How a 67-residue minibinder sits on RlpA, and what each replacement did

The target is the endolytic peptidoglycan transglycosylase RlpA from Gammaproteobacteria; the chain used may be a single domain of it. Structures and outcomes alike are computed, not measured: each effect comes from comparing how a structure prediction model scored the interface before and after a change. Whether any of these designs really binds is unknown.

Target sequence: MLKISLRGLLFSIFCASSSFVYAAEEGIASYYSDVFQGKKTASGSVYDRNKLTGAHKKIPFGTKVKITDLKNNKSVIVTITDRGPYSKKRIVDLSYAAAKEIDLIKAGISKVKLEIIE

Starting design: DEDEEEEIDKAIRLYRKLRKKFKKEFRKMVKDLGLSDEEVEDAFIELMNLPPIRALVEAIVDALLAQ

Backbone model:
Amino acid sequence: MLKISLRGLLFSIFCASSSFVYAAEEGIASYYSDVFQGKKTASGSVYDRNKLTGAHKKIPFGTKVKITDLKNNKSVIVTITDRGPYSKKRIVDLSYAAAKEIDLIKAGISKVKLEIIE
Amino acid sequence: DEDEEEEIDKAIRLYRKLRKKFKKEFRKMVKDLGLSDEEVEDAFIELMNLPPIRALVEAIVDALLAQ
Repeated sequence: MLKISLRGLLFSIFCASSSFVYAAEEGIASYYSDVFQGKKTASGSVYDRNKLTGAHKKIPFGTKVKITDLKNNKSVIVTITDRGPYSKKRIVDLSYAAAKEIDLIKAGISKVKLEIIE
Repeated sequence: DEDEEEEIDKAIRLYRKLRKKFKKEFRKMVKDLGLSDEEVEDAFIELMNLPPIRALVEAIVDALLAQ
């Protein structure tokens, strides 16, 4: 017998929709210089240009985020492992491998959307 | 909101304009070093990504936007 109140059903629908990507941020992405290869990040991990990682001012370490280049619509999923960039307009620094996947290397910067995935 | 997005777009346009001008001057400076076009391109990309150079370019863009 279905005894769930309408309020309970609406709460379930809201919770299900809130499991999708929810927080979004737009800004400028850049990527790590090779001078950082092998250096310790703010999370304590070692920066490896071949891993899919990123730096963000506030997002907790270990969080997966999707970075979409708004000009070419290529995207990459990275793990946040570091802090920074400390700039008003730059919102994320990508590892070399992540930047390569969205064709960021040649241009140096691009406008991106950042979405937290979990 | 709309003002933030317009400012970001302006910043990117200014950055790209500066980058193009810097690349042209860089090519002139190194033309007699016997580098291939690919080697020149790669060297320029690495130069522009060095932390102090990135900071300088960002500062110039910010100053131009403040006018």

The starting design is a three-helix protein. Helix 1 lay along the target's strands, with the binder's Ile8 and Ile12 packed on the target's Ile28 and Lys111, and Tyr15 on Ile109. Further along, the binder's Arg19 hydrogen-bonded to the backbone of the target's Lys106 and Ala107. Helix 2 contributed Ile45, against Lys106, and Asn49, beside Tyr31 to Ser33. Helix 3 placed Pro51 over Val35 and Phe36, while Glu58 and Asp62 formed salt bridges with Arg90 and Lys89. Two binder arginines sat near like charge: Arg16 by Lys71 and Arg54 by Arg90.

Each trial below started from the parent sequence, meaning the best design so far. Its replacements were carried forward only if the trial was predicted to strengthen binding.

1. This trial combined Arg19→Lys in helix 1 with Glu58→Asp in helix 3. Arg19 hydrogen-bonded to the backbone of the target's Lys106 and Ala107 and packed on Ala107; Glu58 bonded to Ser87 and Arg90. The pair is predicted to weaken binding greatly, so the parent sequence stood. The model settled on no reliable placement, leaving no new contacts to read. Both replacements kept their charge, so charge alone probably wasn't enough here.

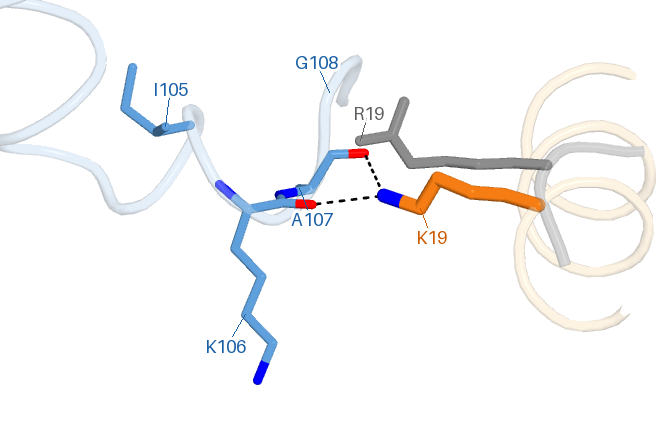
Close-up of Arg19→Lys near the target's Lys106 and Ala107, with the old side chain gray, the new one orange and the target's residues blue. Throughout, dashed lines are the polar contacts of just the one model drawn; the text counts only contacts that most of the models share.

2. Arg19→Lys came up again, now with Arg16→Leu, one helical turn earlier. Arg16 sat near the target's Lys71, a like charge, and Arg19 made the contacts described above. Together they are predicted to weaken binding by a large margin, and neither was kept. Again the pose was unreliable. Lysine has fewer hydrogen-bonding groups than arginine, which may have mattered at position 19, but the trial can't separate the two changes.

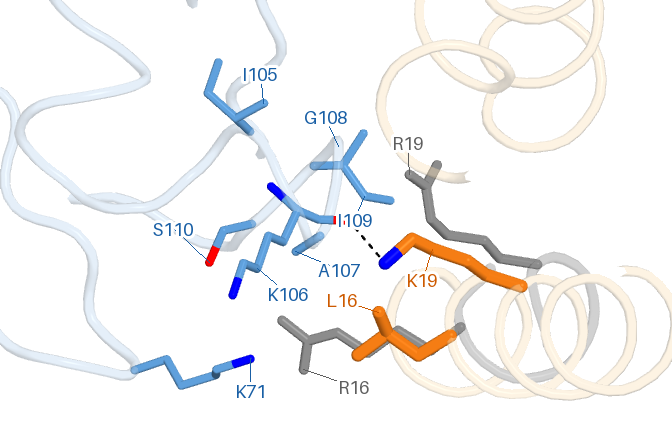
Close-up of Arg19→Lys and Arg16→Leu, with the target's Lys71, Lys106 and Ala107 among the residues drawn.

3. The replacements were Asn49→Arg, at the end of helix 2, and Arg54→Asp, in helix 3. Asn49 packed on the target's Tyr31 and Ser33 and hydrogen-bonded to the backbone of Tyr32; Arg54 sat close to the like-charged Arg90. This trial is predicted to strengthen binding, and both changes entered the parent sequence. Arg49 hydrogen-bonded to Ser30 and to the backbone of Tyr31, while Asp54 formed a salt bridge with Arg90. Turning a like-charge contact into an opposite-charge one is a likely part of the gain.

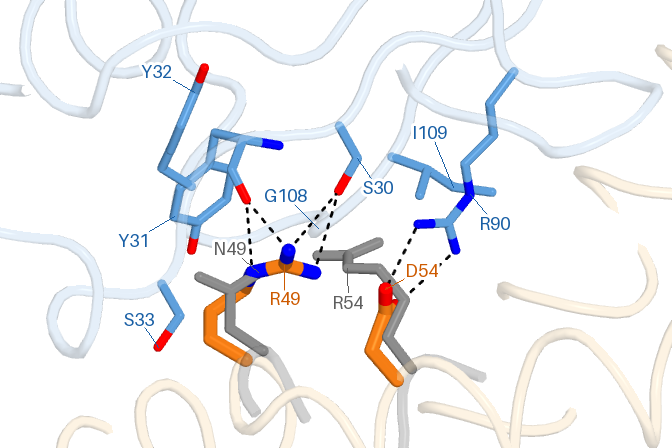
Close-up of Asn49→Arg and Arg54→Asp beside the target's Ser30, Tyr31 and Arg90.

4. Two helix 2 residues changed: Glu41→Asp and Ile45→Pro. Glu41 only grazed the target's Lys106, and Ile45 packed on that same residue. Binding is predicted to stay about the same, so the parent sequence was kept. Asp41 had no lasting contact, and Pro45 packed on Ile105 instead. Position 45 still offered a nonpolar surface, which may explain the small effect, although proline is usually a poor fit inside a helix.

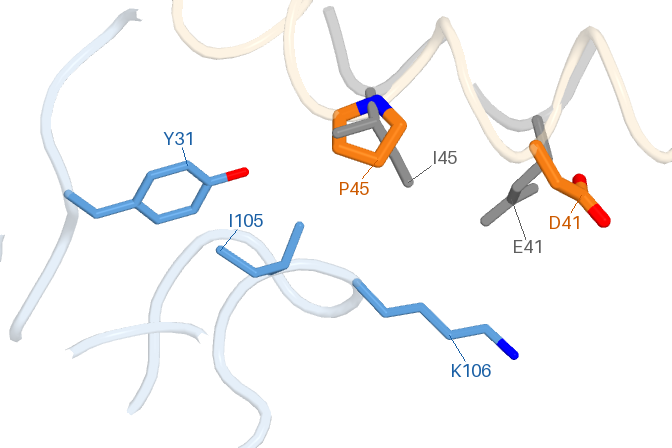
Close-up of Ile45→Pro and Glu41→Asp near the target's Ile105 and Lys106.

5. In helix 1, Glu4→Val was paired with Arg19→Leu. Glu4 had no steady contact with the target; Arg19 hydrogen-bonded to the backbone of Lys106 and packed on Ala107. The predicted effect is a large weakening, and the parent sequence didn't change. No trustworthy pose came out. Leucine can't form a side-chain hydrogen bond, a plausible reason for the loss, though Val4 may have contributed.

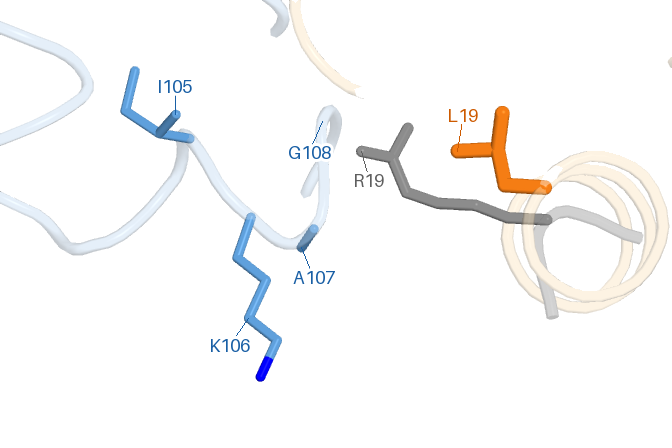
Close-up of Arg19→Leu near the target's Lys106 and Ala107.

6. Here the replacements were Ile12→Met in helix 1 and Pro51→Met in helix 3. Ile12 packed on the target's Ile28 and Lys111, Pro51 on Val35 and Phe36. Binding is predicted to weaken greatly, so both were dropped. Methionine is also nonpolar, so polarity doesn't explain this; its greater flexibility might, but the model gave no dependable pose to check.

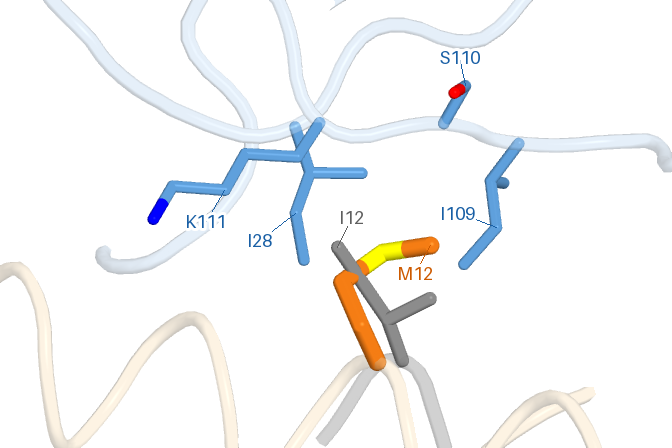
Close-up of Ile12→Met near the target's Ile28 and Lys111.

7. Glu41→Arg in helix 2 was tried with Pro51→Ala in helix 3. Glu41 had only a marginal contact with the target's Lys106, and Pro51 covered Val35 and Phe36. The combination is predicted to weaken binding by a wide margin and was not carried forward. The interface was not confidently placed. Alanine offers less nonpolar surface than proline, and Arg41 would bring positive charge towards Lys106; either could have hurt.

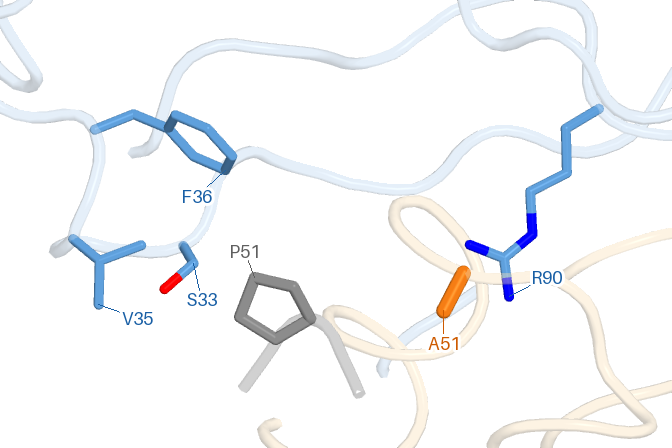
Close-up of Pro51→Ala, laid onto the earlier design's pose, near the target's Val35 and Phe36.

8. Three replacements came together: Glu7→Gln and Arg16→Tyr in helix 1, and Arg49→Glu in helix 2. Glu7 formed a salt bridge with the target's Lys89, Arg16 sat near Lys71, and Arg49 bonded to Ser30 and the backbone of Tyr31. The set is predicted to weaken binding greatly, leaving the parent sequence in place. With no reliable pose, the share of each is unknown. Losing the charge at position 7 and reversing it at 49 are both possible causes.

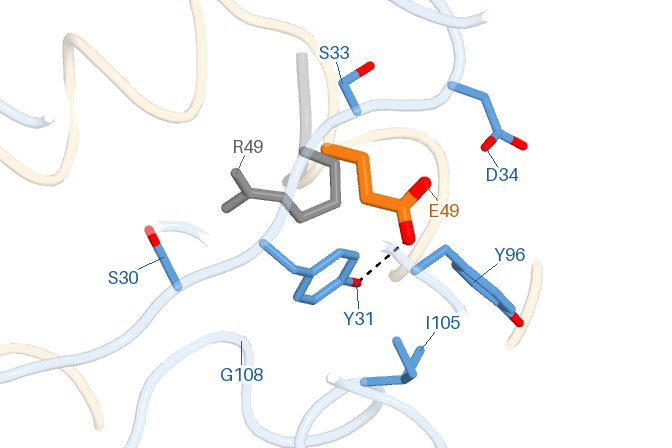
Close-up of Arg49→Glu near the target's Ser30, Tyr31 and Ser33.

9. This trial joined Arg16→Glu, Arg19→Glu and Asp54→His. In the parent sequence, Arg16 faced the target's Lys71, Arg19 held the backbone of Lys106, and Asp54 paired with Arg90. Binding is predicted to weaken greatly, and none of the three was kept. Glu16 did gain a salt bridge with Lys71, but Glu19 and His54 made only marginal contacts, and Asp62 lost its salt bridge with Lys89. One new charge pair probably couldn't repay those losses.

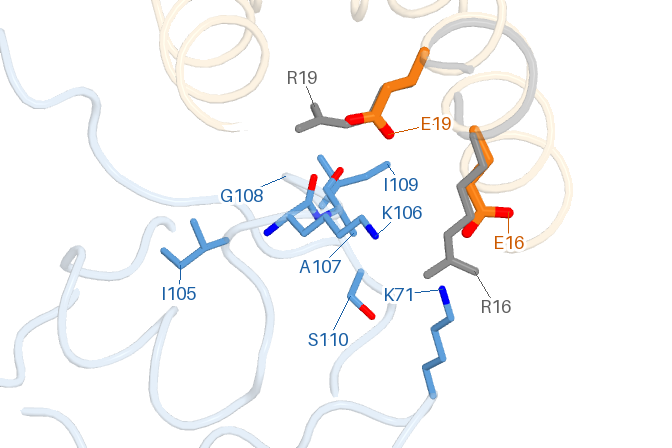
Close-up of Arg19→Glu and Arg16→Glu, with the target's Lys71, Lys106 and Ala107 among the residues drawn.

10. Ile12→Lys and Tyr15→Phe both fell in helix 1. Ile12 packed on the target's Ile28 and Lys111, and Tyr15 on Ile109. Together they are predicted to weaken binding by a large amount, so the parent sequence held. No pose could be trusted. Lys12 would put a positive charge in a nonpolar contact beside Lys111, a likely problem; the part played by Phe15 can't be told.

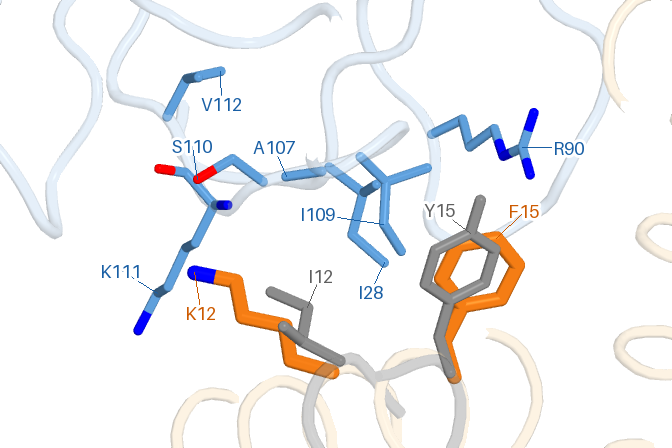
Close-up of Ile12→Lys and Tyr15→Phe, laid onto the earlier design's pose, near the target's Ile28, Ile109 and Lys111.

11. The replacements were Lys10→Arg and Leu14→Ile in helix 1, and Asp32→Glu in a loop. None of the old residues had a steady contact with the target. Binding is predicted to be essentially unchanged, and the parent sequence was retained. The new residues didn't touch the target either, and each kept the character of the old one. Asp62 lost its salt bridge with the target's Lys89, without a visible cost.

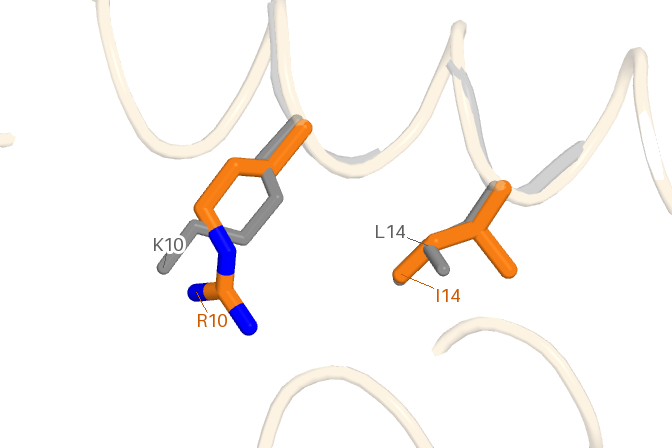
Close-up of Lys10→Arg and Leu14→Ile, with no target residue close enough to be drawn.

12. Ile12→Thr was combined with Arg19→Trp, both in helix 1. Ile12 packed on the target's Ile28 and Lys111; Arg19 bonded to the backbone of Lys106 and packed on Ala107. The pair is predicted to weaken binding greatly and was set aside. Trp19 kept the backbone hydrogen bond and packed more widely, over Lys106 to Gly108, while Thr12 made only slight contacts. The smaller, more polar threonine is therefore a reasonable suspect, though not an isolated one.

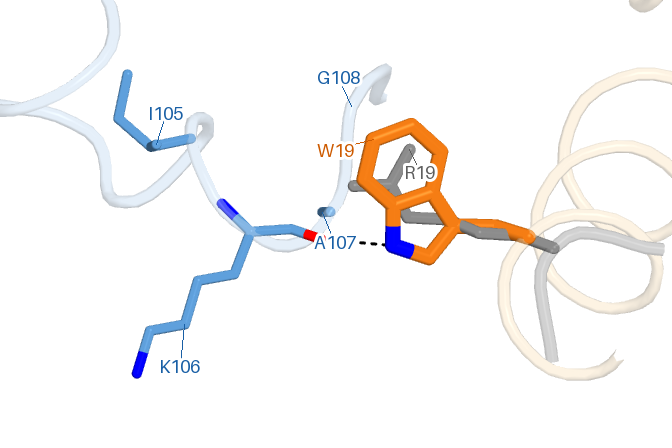
Close-up of Arg19→Trp near the target's Lys106, Ala107 and Gly108.

13. Two acids in helix 3 became aromatic: Asp54→Phe and Glu58→Tyr. Both formed salt bridges with the target's Arg90, and Glu58 also hydrogen-bonded to Ser87. This is predicted to weaken binding by a large margin, so the acids remained. Phe54 packed on Arg90 and Ile109, and Tyr58 on Arg90. Aromatic packing on Arg90 apparently didn't make up for the two lost salt bridges.

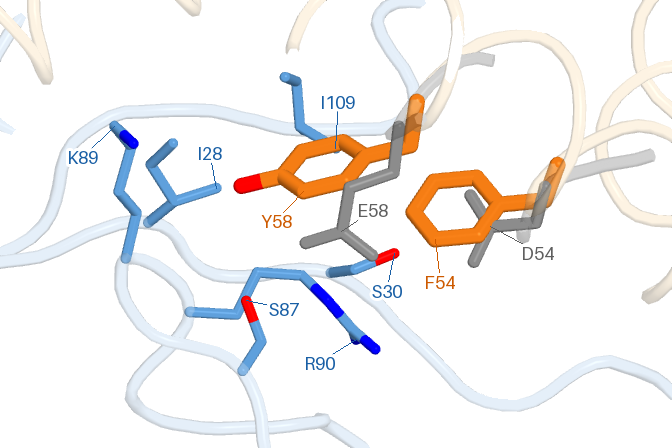
Close-up of Glu58→Tyr and Asp54→Phe, with the target's Ser87, Arg90 and Ile109 among the residues drawn.

14. At the start of the chain, Asp1→Trp was tried with Glu4→Tyr. Neither old residue had a steady contact with the target. Predicted binding hardly moved, and the parent sequence was kept. Trp1 still found no partner, while Tyr4 hydrogen-bonded to the backbone of the target's Glu26 and the binder's Leu65 packed on Lys89. The contacts don't explain why these additions brought no gain.

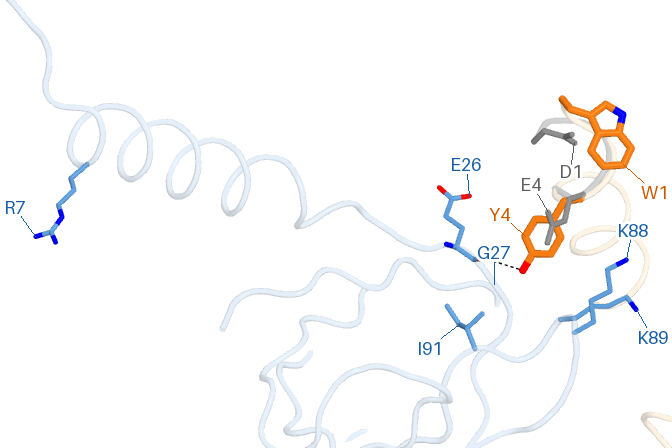
Close-up of Glu4→Tyr and Asp1→Trp, with the target's Glu26 and Lys89 among the residues drawn.

15. Asp1→Gly was paired with Glu7→Asp in helix 1. Asp1 touched nothing on the target, whereas Glu7 packed on Lys89 and formed a salt bridge with it. Binding is predicted to be about equal, so neither change was adopted. The shorter Asp7 had only a faint contact with Lys89. The binder's Asp62 still paired with that lysine, which may have softened the loss.

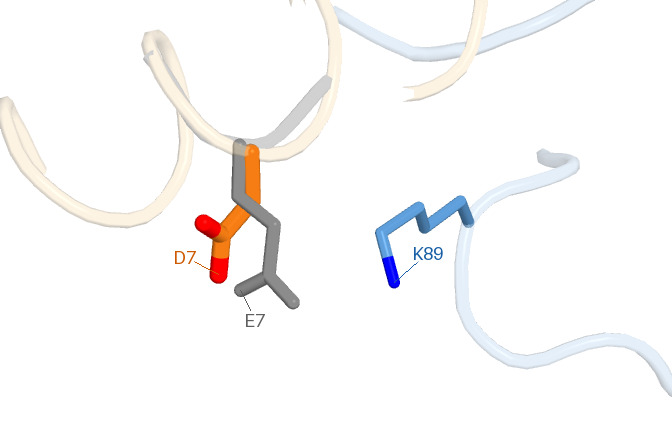
Close-up of Glu7→Asp beside the target's Lys89.

16. The replacements were Leu14→Ile and Arg16→Gln in helix 1, and Asp62→Glu in helix 3. Leu14 had no steady target contact, Arg16 lay near the like-charged Lys71, and Asp62 formed a salt bridge with Lys89. The trio is predicted to strengthen binding and joined the parent sequence. Gln16 hydrogen-bonded to the backbone of the target's Ala107 and Ile109, and Glu62 kept the salt bridge. Removing a like charge while gaining hydrogen bonds makes Gln16 the likeliest contributor, but it was not tested alone.

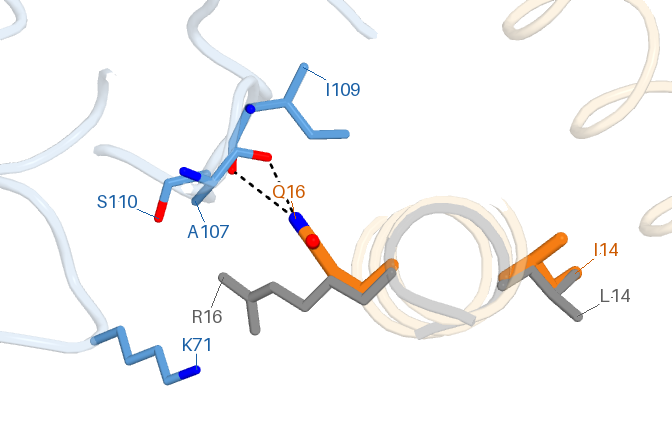
Close-up of Arg16→Gln and Leu14→Ile near the target's Lys71, Ala107 and Ile109.

17. Asp1→Ser was tried with Glu46→Lys in helix 2. Asp1 had no steady contact, and Glu46 sat close to the target's Asp34, a like charge. The pair is predicted to strengthen binding, and both were carried forward. Neither Ser1 nor Lys46 made a steady contact, so the gain didn't come from a new one. Relief of the repulsion near Asp34 is a plausible reason.

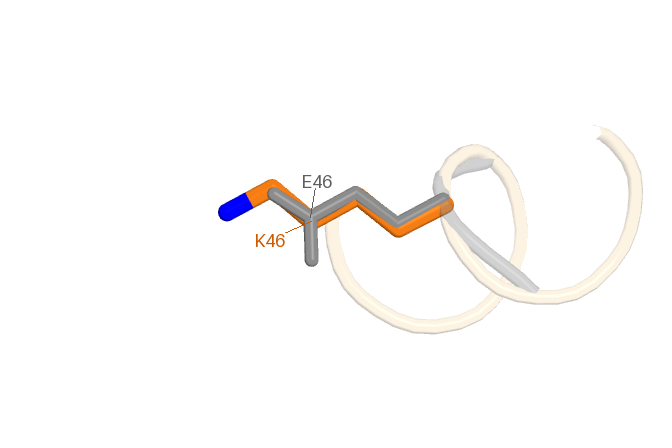
Close-up of Glu46→Lys, with no target residue close enough to be drawn.

That last parent sequence is the overall best, and it is predicted to bind far more strongly than the starting design. It carries seven replacements: Asp1→Ser, Leu14→Ile, Arg16→Gln, Glu46→Lys, Asn49→Arg, Arg54→Asp and Asp62→Glu.

Final design: SEDEEEEIDKAIRIYQKLRKKFKKEFRKMVKDLGLSDEEVEDAFIKLMRLPPIDALVEAIVEALLAQ

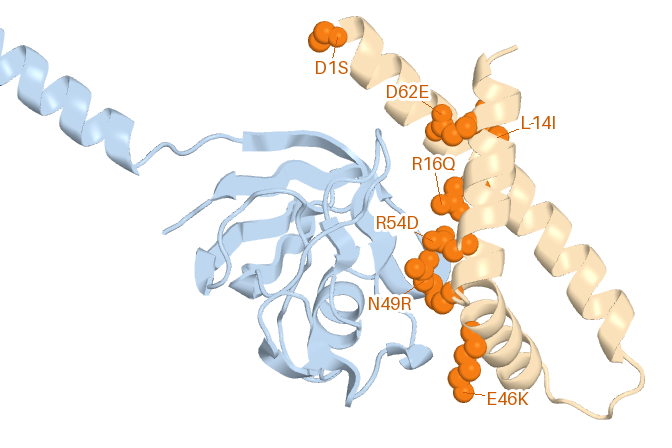
The whole final complex, with the target pale blue, the binder pale orange and the side chains that differ from the start shown as orange spheres.

What this target wants from a binder, as far as the predictions go:

Helix 1 needs a nonpolar strip. They favor isoleucine at position 12, over the target's Ile28 and Lys111; Met, Lys and Thr there all appeared in much weaker trials, though always with a partner. Ile8 and Tyr15 extend that strip. Position 19 favors arginine, reaching the backbone of Lys106: Lys, Leu, Glu and Trp all came with large losses, again never alone. Position 16 favors a neutral, polar glutamine.

At the end of helix 2, arginine at 49 suits Ser30 and Tyr31, and proline at 51, in helix 3, suits Val35 and Phe36. The rest of helix 3 should offer acids to the target's basic residues: Asp54 and Glu58 to Arg90, and Glu62 to Lys89.

The predictions advise against positive charge near Lys71 or Arg90 and negative charge near Asp34. They also advise against trading the acids facing Arg90 for aromatics. Positions without steady contacts, such as 1, 10, 14 and 32, seem to allow more freedom. Because nearly every trial mixed several replacements, these remain leanings, and single replacements would be the way to test them.